A surface of exposed aromatic rings, flanked by loops and open backbone, poses an awkward chemical problem. A binder has to cover the greasy parts while offering hydrogen bonds to any polar groups it cuts off from water. The target here is a cyanovirin-N domain-containing protein from Diaporthe, possibly just one domain of it, and the binder is a 78-residue miniprotein. All structures and binding effects below come from computer prediction, not from experiments.

Target sequence: MSNLIFFLLLFSLAAANLGSYQNFTFSCESIYSFGEEHRNISAVCRRDAVVSHLDLNDCIGNVQGQLVCSNQNYLNTCWDCNFTQLAIHEPAWLECNCDTNDGIDMRVAKNLNDCVGNDDGQLRC

Starting binder: MIEELLKKFSGEDLELLEDVVDNAEKNFPGEEGEEVIEKILEEYPDEDVDVIAMKINDAILYLKQGYSVEEALEKIKD

Backbone model:
């Protein structure tokens, strides 16, 4: 097996927790969050489109204290959530306290570019 | 005073802007963050709340990148 094939397999394993849609911040601007625990995100993803909204509780779940794409209801066991972005077109992050199955809570974060994409002007997960 | 400036909004609009301000203050605490939020609420009182929300978050991002209050406010203009 060549080193290239090995690297591709490692890359696939590193991307195992990717949603059906990805990378929304590369093409969306003017992103903000609102609602309970900042669960809703809004962005302009096409210059001629209206603001698109997405409820992250429909996109993300908590599995053993890990925020997981293509899942749901992370807010059932996560709290004190925060939405951050360092600069326009850089990744956006969801950060929360989340319960684990071991009775311990943890502060965890998720790169939302793993979970959310731009489908022709609409935020999707 | 951000609370006073928010009094012109009500219902879902007020709830949305309160959440946007809360997130902004958590992401960039301090006087410069408060100043950009106040000036945006003062300068754009009749804009759609989605536009106000976008301007607040964009200005906060510029402050995080090291721009001054004056520079951030200029960059969010139409």
């Amino acid at each position: 097996m060549s080193n290239l094939i090995f690297f591709l397999l490692l890359f696939s394993l590193a991307a195992a927790n990717l949603g059906s849609y990805q990378n929304f911040t590369f093409s969306c601007e003017s992103i903000y969050s609102f609602g309970e625990e900042h669960r809703n995100i809004s962005a302009v993803c096409r210059r001629d489109a209206v603001v698109s909204h997405l409820d992250l509780n429909d996109c993300i779940g908590n599995v053993q204290g890990q925020l997981v794409c293509s899942n749901q209801n992370y807010l059932n066991t996560c709290w004190d959530c925060n939405f951050t972005q360092l600069a326009i077109h850089e990744p956006a992050w969801l950060e929360c306290n989340c319960d684990t199955n071991d009775g311990i809570d943890m502060r965890v974060a998720k790169n939302l570019n793993d979970c959310v994409g731009n489908d022709d002007g609409q935020l999707r997960c | 005073m951000i609370e006073e400036l928010l009094k012109k909004f009500s219902g879902e609009d007020l709830e949305l802007l309160e959440d946007v301000v809360d997130n902004a203050e958590k992401n960039f605490p301090g006087e410069e963050g408060e100043e950009v939020i106040e000036k945006i609420l003062e300068e754009y009182p009749d804009e759609d709340v989605d536009v106000i929300a976008m301007k607040i978050n964009d200005a906060i991002l510029y402050l995080k990148q090291g721009y001054s209050v004056e520079e951030a406010l200029e960059k969010i203009k139409d």

Binder helix 2 lies along the target's Tyr32, Phe34, His38 and Phe83. Helix 4 also meets target Tyr32, along with Ser30 and the loop from Gln85 to Ile88. Each step changes the current lead, the best binder so far, which is initially the starting design.

## Step 1: Both helices

Problem: What happens when L16V, N27M and D50E arrive together?

Solution: Predicted affinity is higher, and this becomes the current lead. The shorter Val16 keeps contact with target Phe34 but lets go of Tyr32. Met27 still rests on target Thr84, without asparagine's hydrogen bond to the Phe83 backbone. Glu50 only grazes target Tyr32, to which aspartate was hydrogen-bonded. These mostly lost contacts do not explain the gain, and no single change can claim it.

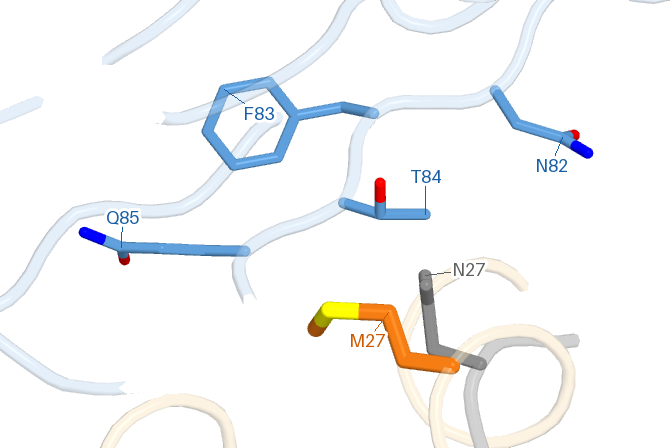
N27M near target Asn82 to Gln85, with the old side chain gray, the new one orange and target residues blue. The close-ups each come from a single predicted structure, whose polar contacts are dashed; a bond that most other predictions lack is treated as absent in the text.

## Step 2: Length, branching and charge

Problem: How do D22E, N23V and E50K fare?

Solution: The variant ranks lower. Glu22 touches target His38 but loses aspartate's hydrogen bond to it. Val23 keeps its packing, yet has no amide to bond with the target's Phe83 backbone. Lys50, like glutamate, makes only glancing contact. The missing hydrogen bonds are plausible causes, though the charge reversal could also matter.

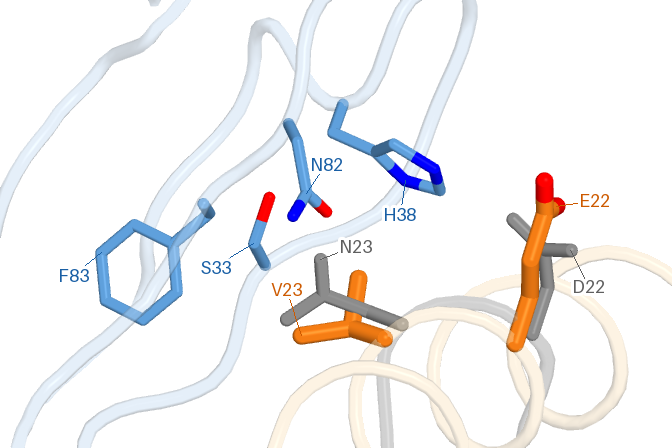
N23V and D22E beside target His38, Asn82 and Phe83.

## Step 3: Reshaping hydrocarbons

Problem: What do V16L and L61I do?

Solution: The pair is predicted to be neutral, so the current lead stays. Leu16 leans on target Tyr32 instead of Phe34, trading one ring for another. Ile61 covers target Gln85, Ala87 and Ile88 just as leucine does, suggesting that either isomer can fit.

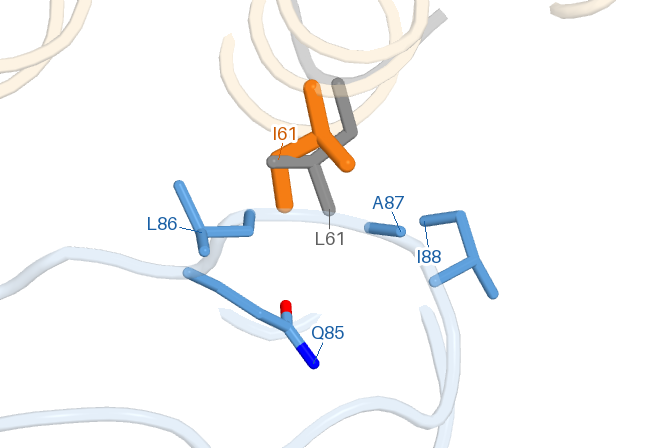
L61I against the target loop from Gln85 to Ile88.

## Step 4: Polar residues on helix 2

Problem: What follows from D19Q with N23L?

Solution: Predicted binding is much weaker, and the model cannot place the binder reliably. In the current lead, Asp19 and Asn23 hydrogen-bond to the target backbone at Gly35 and Phe83, respectively. Glutamine changes the reach and removes the charge, while leucine's side chain cannot hydrogen-bond. Either could be responsible.

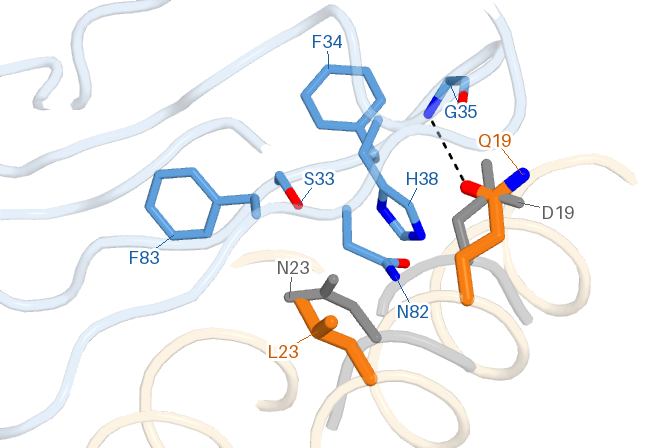
D19Q and N23L near target Phe34, Gly35, His38 and Phe83.

## Step 5: An acid on helix 4

Problem: What is the effect of L61D alone?

Solution: It is computed to be strongly unfavorable, leaving no trustworthy pose. Leu61 normally nestles against target Gln85, Ala87 and Ile88. Aspartate probably gives up that hydrophobic packing and puts a charge where shedding water is costly.

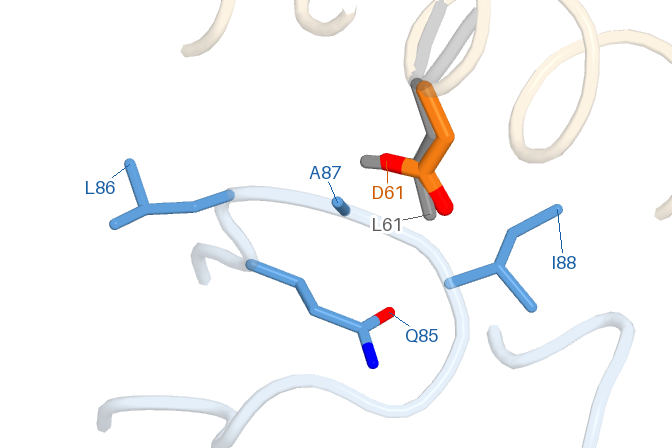
L61D, laid onto the earlier design's pose, by target Gln85 to Ile88.

## Step 6: Less polar side chains

Problem: How does helix 4 respond to E50L, D58Y and Q65L?

Solution: The design ranks far lower, with its placement uncertain. The current lead has Glu50 skimming the target, Asp58 hydrogen-bonded to target Ser30, and Gln65 against Ala87. A bulky tyrosine may disrupt the serine pairing, but the three effects cannot be separated.

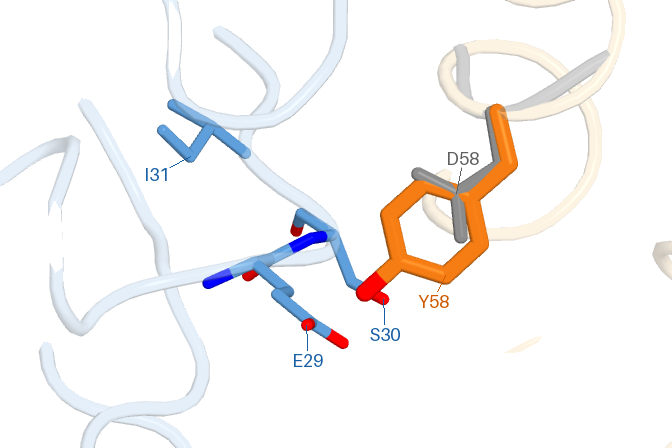
D58Y, laid onto the earlier design's pose, near target Glu29, Ser30 and Ile31.

## Step 7: Positions 20 and 53

Problem: What do V20K and A53V bring?

Solution: Predicted affinity is far lower, and no dependable complex emerges. Binder Val20 and Ala53 both sit against target Tyr32, from different helices. Lysine adds length and charge, and valine adds a branch, so either may crowd a ring suited to small nonpolar neighbors.

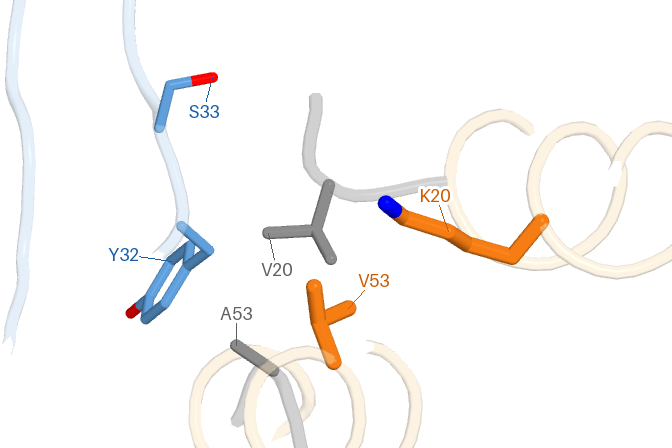
A53V and V20K beside target Tyr32 and Ser33.

## Step 8: Nonpolar for nonpolar

Problem: How does the binder take V20I and L61M?

Solution: The combination is predicted to be highly deleterious, and the pose becomes unreliable. Isoleucine adds a carbon where Val20 meets target Tyr32, and methionine puts a flexible chain where Leu61 meets the target's Ala87 loop. Both remain greasy, so shape probably matters at one site or both.

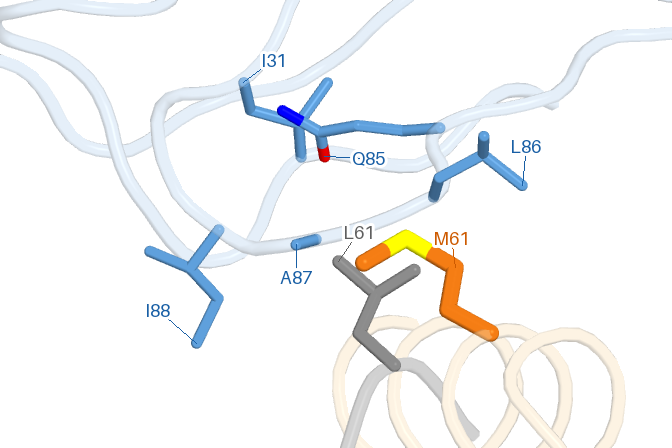
L61M near target Ile31 and Gln85 to Ile88.

## Step 9: One base for another

Problem: What does K26R do on helix 2?

Solution: The change is computed to be favorable and joins the current lead. Lys26 only brushes target His38 and Asn82. Arg26 lies against Asn82 and hydrogen-bonds to both that residue and the Phe83 backbone. The charge is unchanged, so the benefit likely comes from arginine's reach and its flat, donor-rich guanidinium group.

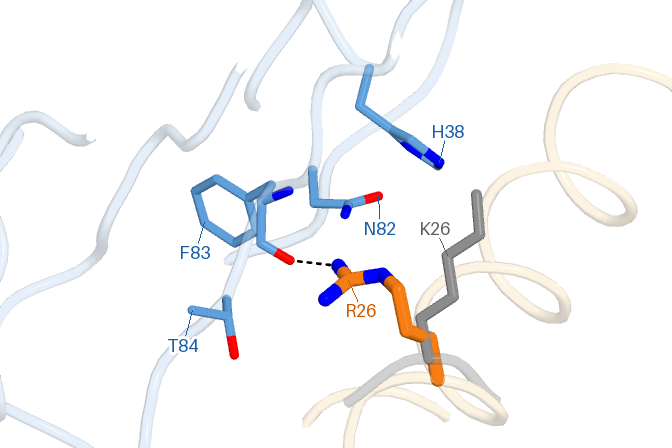
K26R near target His38, Asn82, Phe83 and Thr84.

## Step 10: An aromatic at 57

Problem: How does N57Y compare with the current lead?

Solution: Predicted binding is weaker. Asn57 hydrogen-bonds to the target's Ile31 backbone and touches Tyr32. Tyr57 packs more widely, reaching target Phe83, and bonds to Ser33 instead. Meanwhile, binder Arg26 loses its bond to the Phe83 backbone. The large ring may unsettle the surrounding fit despite its added contacts.

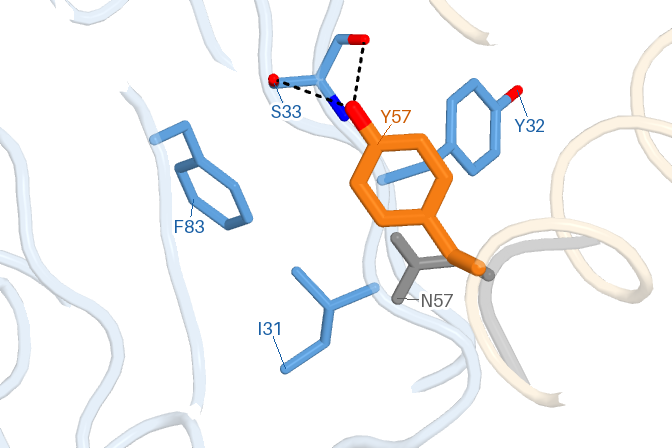
N57Y among target Ile31, Tyr32, Ser33 and Phe83.

## Step 11: Three scattered positions

Problem: What comes of N23T, E50I and K64R?

Solution: This variant ranks much lower and has no credible docking arrangement. In the current lead, Asn23 bonds to the target's Phe83 backbone, Glu50 now bonds to target His53, and Lys64 rests on Leu86. Threonine may fall short, isoleucine cannot replace a polar partner, and arginine is bulkier. The blame cannot be assigned.

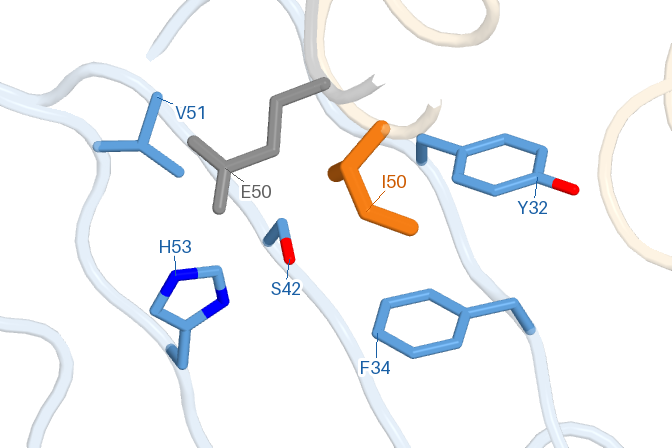
E50I near target Tyr32, Phe34, Val51 and His53.

## Step 12: An amide at 54

Problem: What does M54N do by itself?

Solution: It is predicted to be severely deleterious, with no well-defined complex. Met54 spreads across target Ser30, Tyr32 and Val51. Short, polar asparagine probably leaves this largely hydrophobic patch poorly covered.

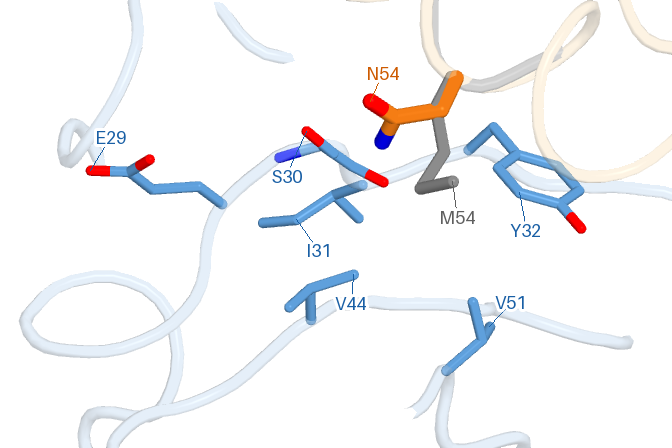
M54N, laid onto the earlier design's pose, near target Ser30, Tyr32, Val44 and Val51.

## Step 13: Moving a positive charge

Problem: What if D19R accompanies R26M?

Solution: Predicted affinity is much lower, and the binder's position is unresolved. Arginine reverses the charge where Asp19 packs on target Phe34 and bonds to the Gly35 backbone. Methionine removes the donors Arg26 offers target Asn82 and Phe83. Either loss might undermine helix 2.

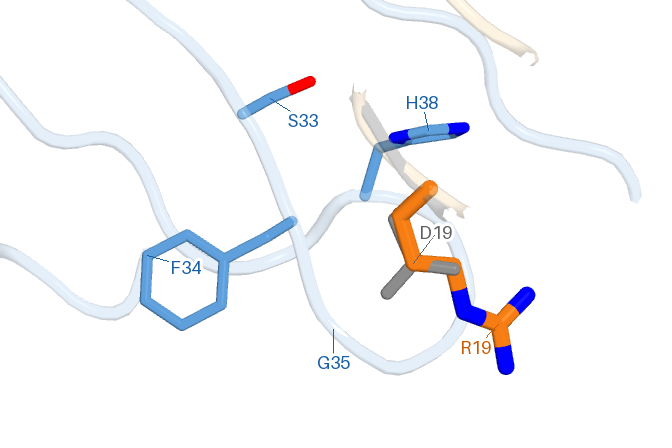
D19R, laid onto the earlier design's pose, by target Phe34, Gly35 and His38.

## Step 14: Positions 16 and 61

Problem: How does V16A fare alongside L61I?

Solution: The pair is computed to be very unfavorable. Ala16 hardly reaches target Phe34, which valine packs against, while Ile61 preserves the loop contacts. Binder Arg26 trades its hydrogen bonds for a salt bridge with target Asp80. Since L61I is tolerated in step 3, albeit in a different background, the undersized alanine is the likelier cause.

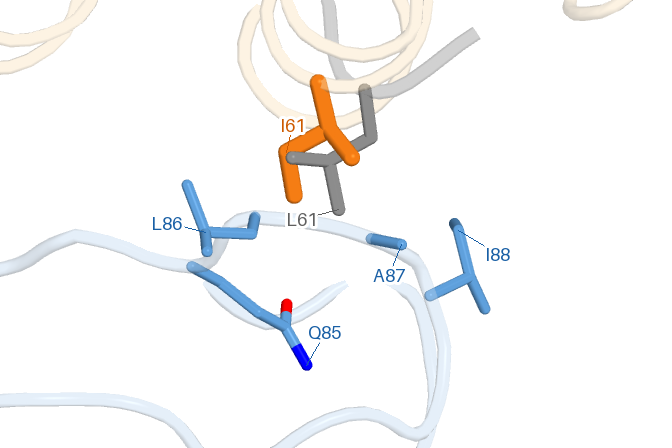
L61I beside target Gln85, Leu86, Ala87 and Ile88.

## Step 15: A methyl group at 27

Problem: What is the result of M27A?

Solution: Predicted binding is far weaker. Met27 rests on target Thr84, whereas alanine makes no lasting contact. Binder Arg26 also loses its bond to the target's Phe83 backbone, although Lys64 gains one to Gln85. Position 27 apparently needs enough length to reach the target.

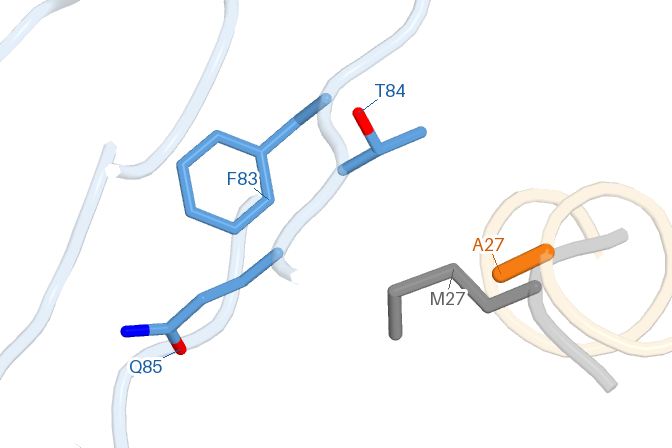
M27A near target Phe83, Thr84 and Gln85.

## Step 16: Amides to branched chains

Problem: What do N23V and Q65I do together?

Solution: The design ranks far lower. Val23 still touches target His38, but both it and Arg26 lack the current lead's bonds to the Phe83 backbone. Ile65 only skims target Ala87, where glutamine packs. The pattern echoes step 2 and suggests a role for the amide at 23, though neither step isolates it.

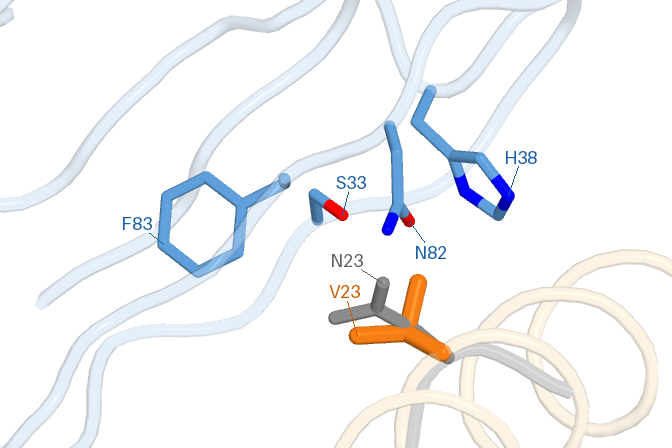
N23V near target His38, Asn82 and Phe83.

## Step 17: Positions 24 and 27

Problem: How do A24G and M27Q perform?

Solution: They are predicted to be beneficial, and both enter the current lead. Gln27 retains methionine's packing on target Thr84 and adds a hydrogen bond to the Gln85 backbone, which binder Lys64 now engages too. Position 24 has no persistent target contact before or after. Glutamine's length and polar tip offer a plausible explanation, but glycine could contribute indirectly.

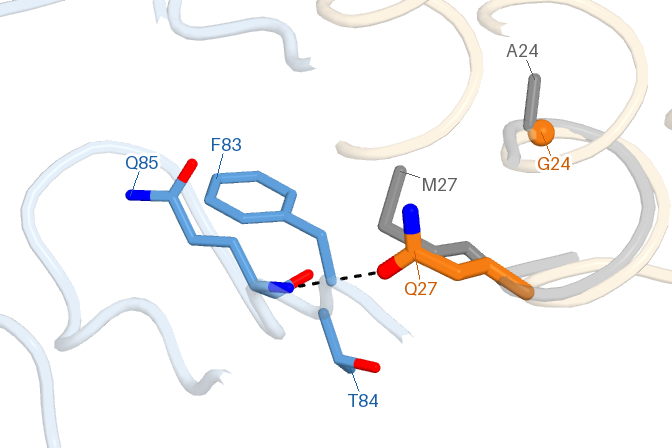
M27Q and A24G near target Phe83, Thr84 and Gln85.

## Step 18: An extra carbon apiece

Problem: What happens with V16L and N23Q?

Solution: Predicted affinity is lower. Leu16 leaves target Phe34 and only grazes Tyr32. Gln23 keeps the Phe83 backbone bond and adds bonds to target His38 and Asn82, but binder Arg26 loses its Asn82 packing and shifts its backbone bond from Phe83 to Cys81. The longer amide may compete with its neighbor, though leucine could share the cost.

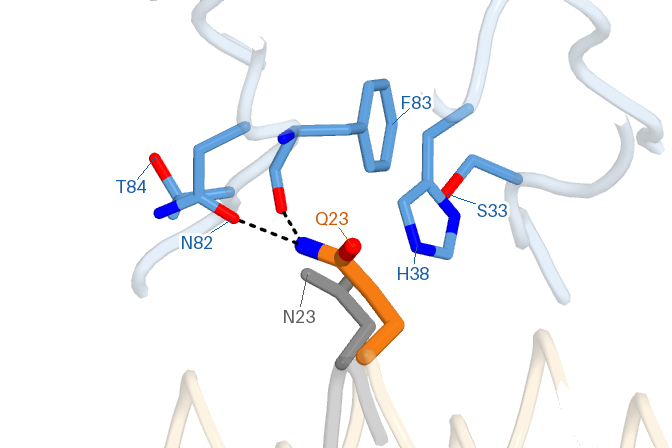
N23Q among target His38, Asn82, Phe83 and Thr84.

## Step 19: An aliphatic at 57

Problem: What difference does N57L make?

Solution: It ranks about the same and is not carried forward. Leu57 keeps the contact with target Tyr32 but drops the Ile31 backbone bond. Elsewhere, binder Asp22 and Asn23 gain bonds to target His38 and Asn82, while Arg26 swaps its hydrogen bonds for a salt bridge to Asp80. These shifts may offset one another. Together with step 10, this suggests that size matters more than polarity here.

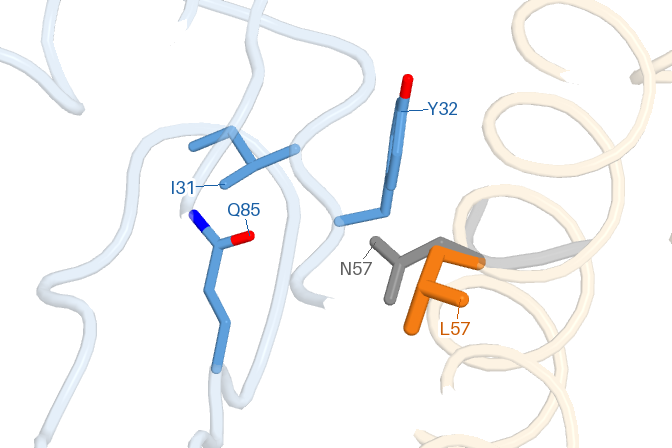
N57L near target Ile31, Tyr32 and Gln85.

## What the target wants

The best design overall comes from step 17 and carries L16V, A24G, K26R, N27Q and D50E. It ranks far higher than the start, with a confidently predicted interface.

Final binder: MIEELLKKFSGEDLEVLEDVVDNGERQFPGEEGEEVIEKILEEYPDEDVEVIAMKINDAILYLKQGYSVEEALEKIKD

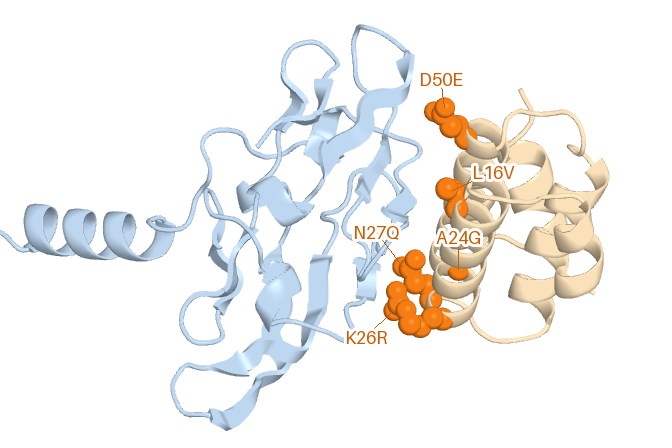
The final complex, with the target pale blue, the binder pale orange and side chains that differ from the start as orange spheres.

The predictions favor closely fitted nonpolar side chains on the greasy patches: binder Val16 on target Phe34, Val20 and Ala53 on Tyr32, Met54 across Tyr32 and Val51, and leucine, or probably isoleucine, at 61 against Ala87 and Ile88.

Around these, they favor polar groups that reach the target backbone: Asp19 to Gly35, Asn23 and Arg26 to Phe83, and Gln27 and Lys64 to Gln85. Binder Asp58 pairs with target Ser30, and position 57 accepts a medium-sized asparagine or leucine.

The clearest things to avoid, by these predictions, are aspartate at 61, asparagine at 54, alanine at 27 and tyrosine at 57. Combined changes also argue, less directly, against alanine at 16, extra bulk at 20 or 53, and replacing Asp19 or Asn23. An added contact seems to help most when it leaves its neighbors' contacts intact.